User: Which surface of the target, a putative pterin-4-alpha-carbinolamine dehydratase from Bacteroidota, does this nanobody cover?
Target: MKALTKDEIAGYLALNLKDWTFEGNAIKRDFKIETFVEAFSFMTAIALVLEKIDHHPDWSNSYNKVSIVLSTHSAKGITHHDIDLAEKIDGTYKRYAQ
Starting nanobody: QVQLVESGGGSVQAGGSLRLSCAASGYSVSTLTHGWFRQAPGKEREGVAALIWSTGLAYYADSVKGRFTVSLDNAKNTVYLQMNSLKPEDTALYYCAAFDPRQGGRITLESFVYWGQGTQVTVSA

Advisor: It covers the target's helix from Lys6 to Asn16 and the nearby strand from Trp20 to Glu23. Numbering is sequential along each chain, with no antibody scheme. All structures and outcomes here are computed predictions, untested by experiment.

User: Is the nanobody predicted to bind more tightly with threonine 33 to lysine and phenylalanine 99 to glycine?

Advisor: No, far less tightly. Thr33 hydrogen-bonds to the target's Asp7, and Phe99 rests against Asp7 and Ala10. The variant cannot be placed reliably, so its contacts are unknown, and either replacement could be responsible.

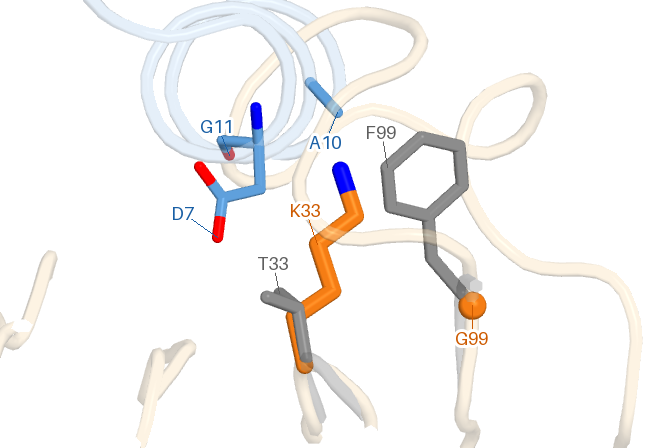
Threonine 33 to lysine and phenylalanine 99 to glycine by target Asp7 and Ala10, on the earlier pose, with old side chains gray, new ones orange and target residues blue. In every panel, a dashed line is a polar contact in that particular model; the text follows the consensus of the predictions, so the two can differ.

User: Can a design with isoleucine 52 to lysine and isoleucine 107 to phenylalanine out-bind the start?

Advisor: No, it is predicted to fall far short. Ile52 lies against the target's Asp7 and Glu8, while Ile107 fits among Lys6, Ala10 and Phe22. Lysine might seem suited to those acids, but the pair yields no dependable pose.

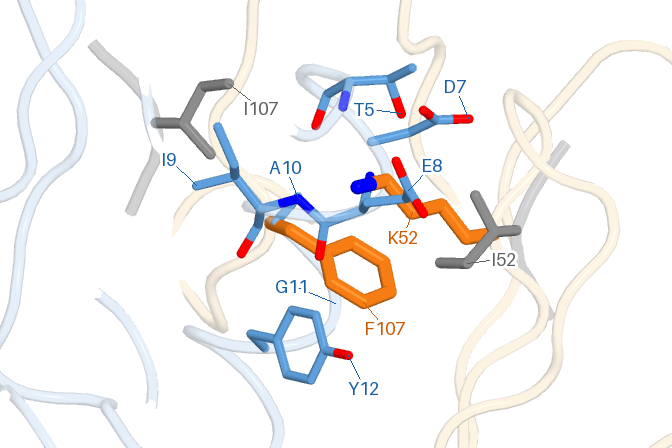
Isoleucine 52 to lysine and isoleucine 107 to phenylalanine by target Asp7, Glu8 and Ala10, on the earlier pose.

User: Are isoleucine 107 to methionine and phenylalanine 112 to leucine likely to harm binding?

Advisor: Yes, likely very harmful. Ile107 bridges the target's helix and strand, and Phe112 covers its Ala14. Both replacements stay hydrophobic, yet the placement becomes uncertain, suggesting that shape matters in at least one spot.

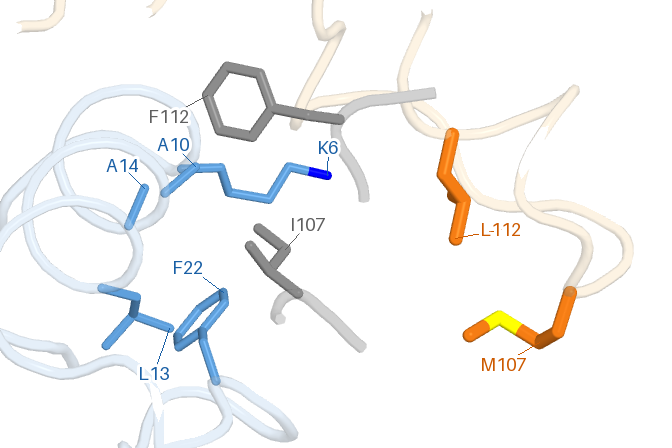
Isoleucine 107 to methionine and phenylalanine 112 to leucine by target Ala10, Ala14 and Phe22, on the earlier pose.

User: Phenylalanine 99 to asparagine: keep or toss?

Advisor: Toss; predicted binding worsens sharply. This CDR3 replacement alone leaves no reliable pose. A small polar amide probably cannot cover the target's Asp7 and Ala10 as the ring does.

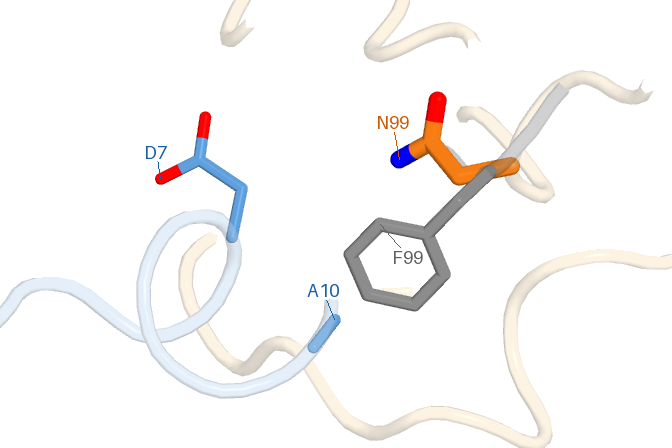
Phenylalanine 99 to asparagine by target Asp7 and Ala10, on the earlier pose.

User: Does alanine 50 to isoleucine tighten binding?

Advisor: No, predicted binding is about as tight. In CDR2, alanine only grazes the target's Gly11 and Leu15, whereas isoleucine sits against both. However, the nanobody's Ser54 loses packing with Thr5, and its Thr55 and Tyr59 with Glu8, perhaps cancelling the gain. Alanine stays.

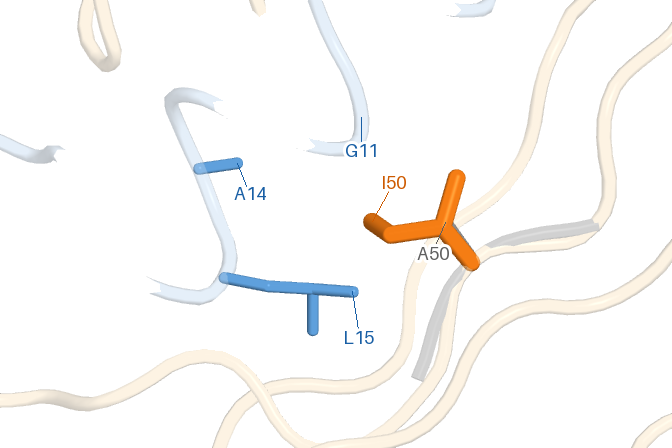
Alanine 50 to isoleucine by target Gly11, Ala14 and Leu15.

User: Can leucine 109 to isoleucine out-bind the start?

Advisor: No, it is a predicted tie. Both similar side chains touch the target's Ala14 from CDR3, and leucine stays.

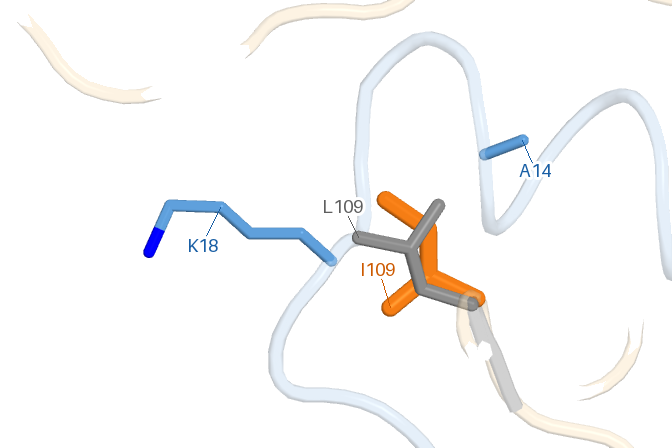
Leucine 109 to isoleucine by target Ala14 and Lys18.

User: Are isoleucine 107 to glutamine and threonine 108 to tryptophan likely to be harmful?

Advisor: Yes, likely very harmful. Ile107 forms a backbone hydrogen bond with the target's Phe22, and Thr108 touches Thr21. Added polarity or bulk may upset this strand pairing, but the new pose is too uncertain to tell.

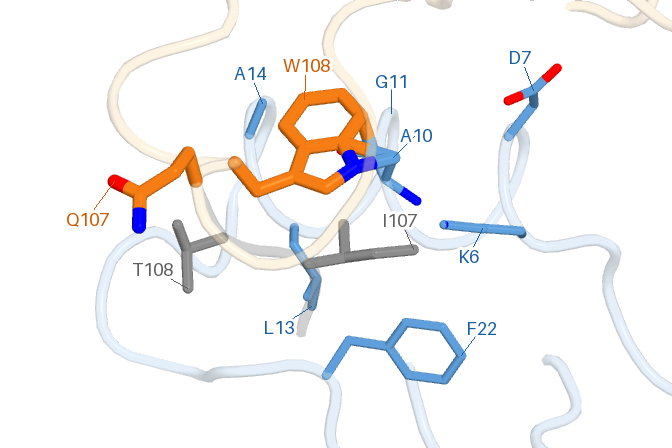
Isoleucine 107 to glutamine and threonine 108 to tryptophan by target Lys6, Ala10 and Phe22.

User: Tryptophan 53 to glutamine: keep or toss?

Advisor: Keep; predicted binding improves, making this the best design so far. Both residues hydrogen-bond to the target's Asp7 through the CDR2 backbone, so the contacts do not explain the gain.

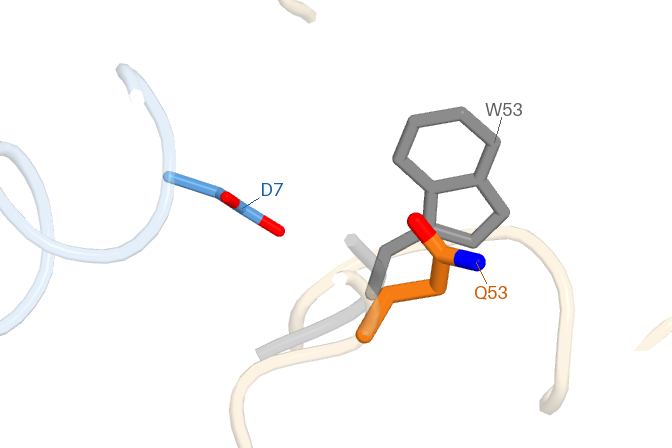
Tryptophan 53 to glutamine by target Asp7.

User: Does adding tyrosine 59 to lysine and isoleucine 107 to glutamate give tighter binding?

Advisor: No, far weaker in the prediction, with no trustworthy pose. Tyr59 hydrogen-bonds to the target's Glu8 and leans on Tyr12. A charge in Ile107's largely nonpolar niche could be costly, though the two effects cannot be separated.

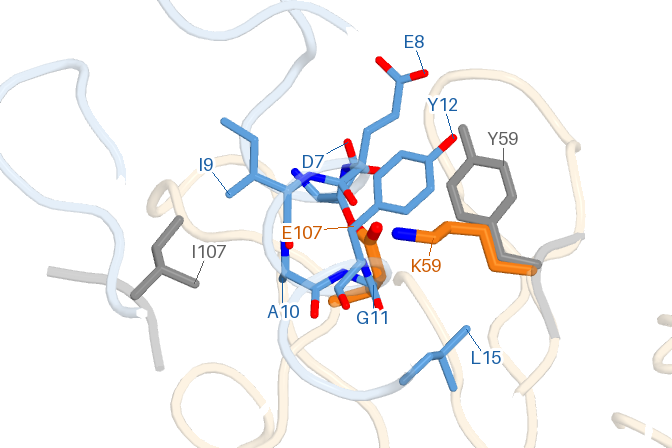
Tyrosine 59 to lysine and isoleucine 107 to glutamate by target Glu8, Ala10 and Tyr12, on the earlier pose.

User: Can tyrosine 59 to arginine with leucine 109 to asparagine out-bind the best design so far?

Advisor: Yes, it is predicted to, and both carry forward. Arg59 gives up the target's Glu8 but hydrogen-bonds to Tyr12 while lying against it. Position 109 shifts from the target's Ala14 to Lys18, a plausible neighbor for a polar amide, and Ile107 now reaches Leu13. Neither replacement can take sole credit.

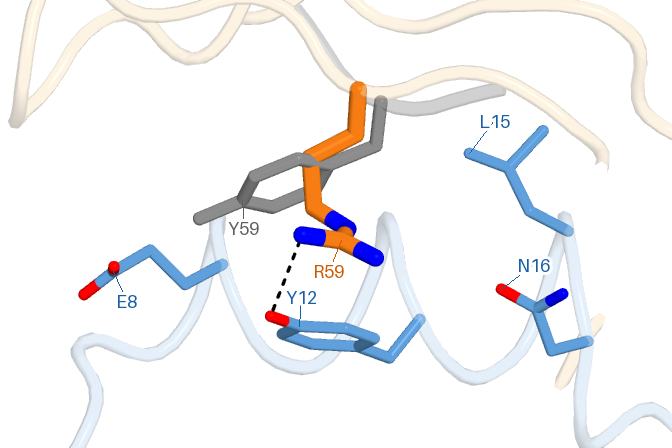
Tyrosine 59 to arginine by target Glu8, Tyr12, Leu15 and Asn16.

User: Are histidine 34 to asparagine and phenylalanine 112 to tryptophan likely to be harmful?

Advisor: No, likely beneficial, and this becomes the best design so far. Position 34 in CDR1 has no steady target contact either way. Trp112 covers the target's Ala10 and Ala14 as phenylalanine does, perhaps more fully.

The nanobody's Asp62 also gains a backbone hydrogen bond to Asn16, and its Arg106 regains a salt bridge with Glu23. Against that, its Glu44 nears the like-charged Asp19, and Ile107 leaves Leu13. The gain belongs to the pair.

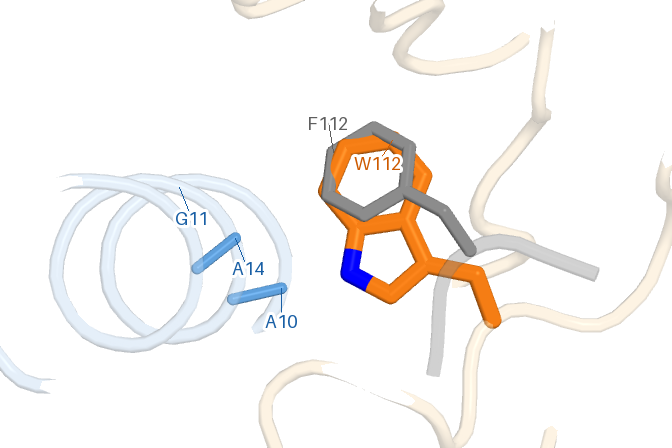
Phenylalanine 112 to tryptophan by target Ala10, Gly11 and Ala14.

User: Arginine 59 to methionine: keep or toss?

Advisor: Either; predicted binding is about the same, so arginine stays. Methionine loses the hydrogen bond to the target's Tyr12 but spreads across Glu8, Gly11, Tyr12 and Leu15. Broader packing apparently compensates.

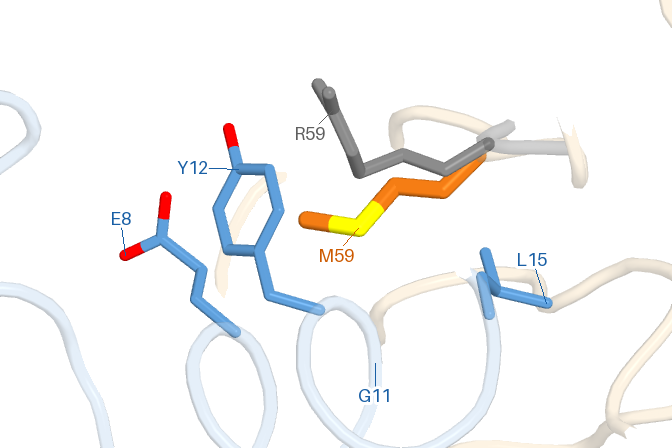
Arginine 59 to methionine by target Glu8, Gly11, Tyr12 and Leu15.

User: Does the design bind more tightly with phenylalanine 99 to isoleucine and arginine 106 to isoleucine?

Advisor: No, far less tightly in the prediction. Phe99 spans the target's Lys6, Asp7 and Ala10, while isoleucine only brushes Ala10. Ile106 still touches the target's Glu23 but loses the salt bridge and the Thr21 contact. The nanobody's Asn109 also leaves Lys18.

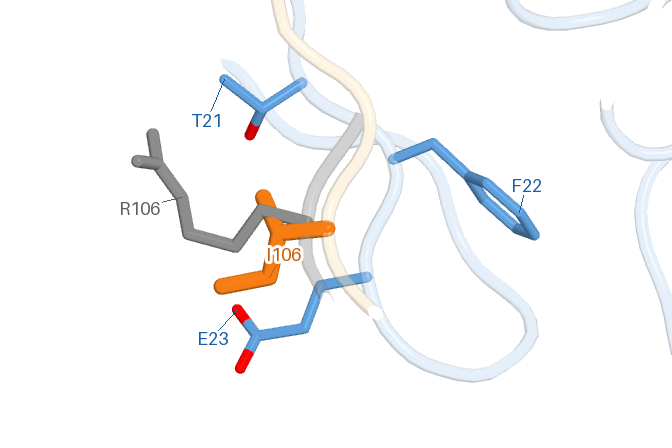
Arginine 106 to isoleucine by target Thr21, Phe22 and Glu23.

User: Can asparagine 109 to leucine with tryptophan 112 to phenylalanine out-bind the best design so far?

Advisor: No, it is predicted to fall far short. Leu109 returns from the target's Lys18 to Ala14, and Phe112 still meets Ala10 and Ala14. The nanobody's Glu44 even moves clear of Asp19. These contacts hardly explain so large a drop, but it supports retaining Asn109 and Trp112 together.

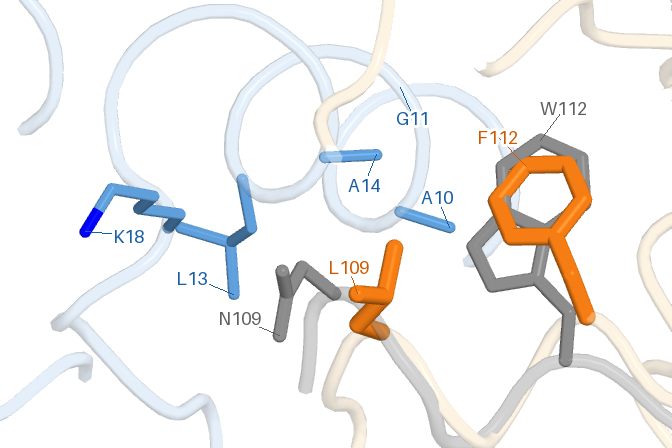
Asparagine 109 to leucine and tryptophan 112 to phenylalanine by target Ala10, Ala14 and Lys18.

User: Are threonine 33 to isoleucine and arginine 106 to serine likely to be harmful?

Advisor: Yes, likely very harmful. Isoleucine lacks the hydroxyl that bonds to the target's Asp7, and short, neutral serine cannot form the salt bridge to Glu23. Both only skim the target. The nanobody's Ala50 gains contact with Leu15, but framework residues Phe37 and Gly47 lose their hold on Ala14.

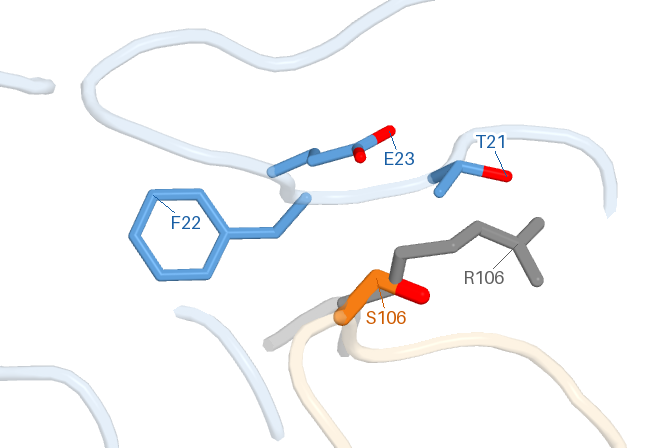
Arginine 106 to serine by target Thr21, Phe22 and Glu23.

User: Isoleucine 107 to methionine with threonine 108 to arginine: keep or toss?

Advisor: Toss; predicted binding worsens greatly. Neither new residue holds a steady contact, so the backbone bond to the target's Phe22 and the packing around it vanish. The nanobody's Arg106 also loses Glu23, and its Asp62 loses Asn16, suggesting a wider disturbance.

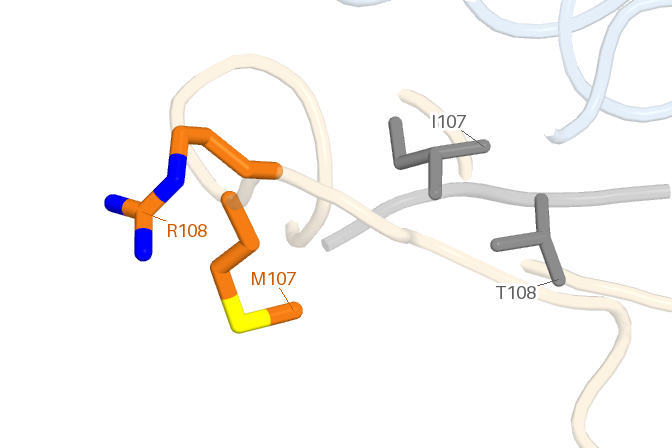
Isoleucine 107 to methionine and threonine 108 to arginine, with the old binder laid onto the new pose.

User: Does phenylalanine 99 to methionine tighten binding?

Advisor: No, predicted binding is far weaker. Methionine keeps the target's Asp7 and Ala10 but misses Lys6. The nanobody's Asn109 loses Lys18, and its Trp112 loses Ala10. As asparagine also fares poorly here, the rigid ring probably both covers the helix and supports CDR3.

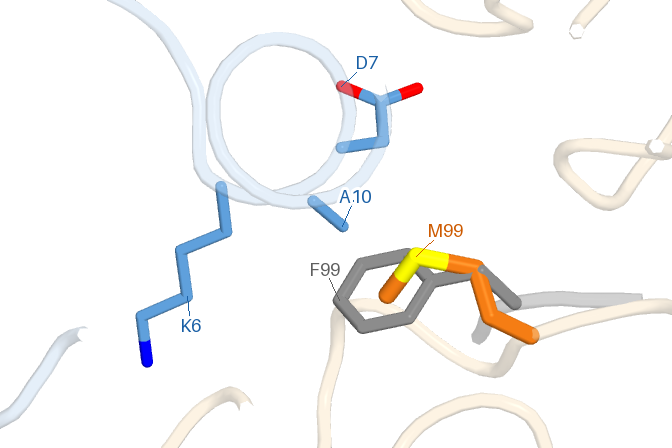
Phenylalanine 99 to methionine by target Lys6, Asp7 and Ala10.

User: Which design is best overall, and what does this target want?

Advisor: The best carries Asn34, Gln53, Arg59, Asn109 and Trp112. It is predicted to bind far better than the start, with moderate confidence in the interface.
Final nanobody: QVQLVESGGGSVQAGGSLRLSCAASGYSVSTLTNGWFRQAPGKEREGVAALIQSTGLARYADSVKGRFTVSLDNAKNTVYLQMNSLKPEDTALYYCAAFDPRQGGRITNESWVYWGQGTQVTVSA

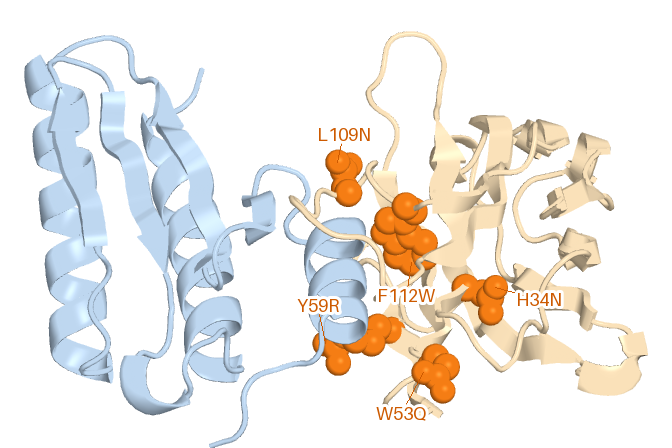
The final complex, target pale blue and nanobody pale orange, with side chains that differ from the start as orange spheres.

The predictions favor aromatic cover for the target's helix: the nanobody's Phe99 over Lys6, Asp7 and Ala10, and its Trp112 over Ala10 and Ala14. They retain hydrogen bonds from its Thr33 and Ser54 to Asp7, and prefer glutamine to tryptophan at 53. Position 59 accepts arginine or methionine against the target's Tyr12, and polar Asn109 sits by Lys18.

Along the target's strand, they favor the nanobody's positive Arg106 opposite Glu23, branched hydrophobic Ile107 against Phe22, and small Thr108 beside Thr21. Extra bulk at 50 brings no predicted gain. Above all, they argue against losing the ring at 99 or altering 106 to 108, although that stretch is only ever changed in paired replacements.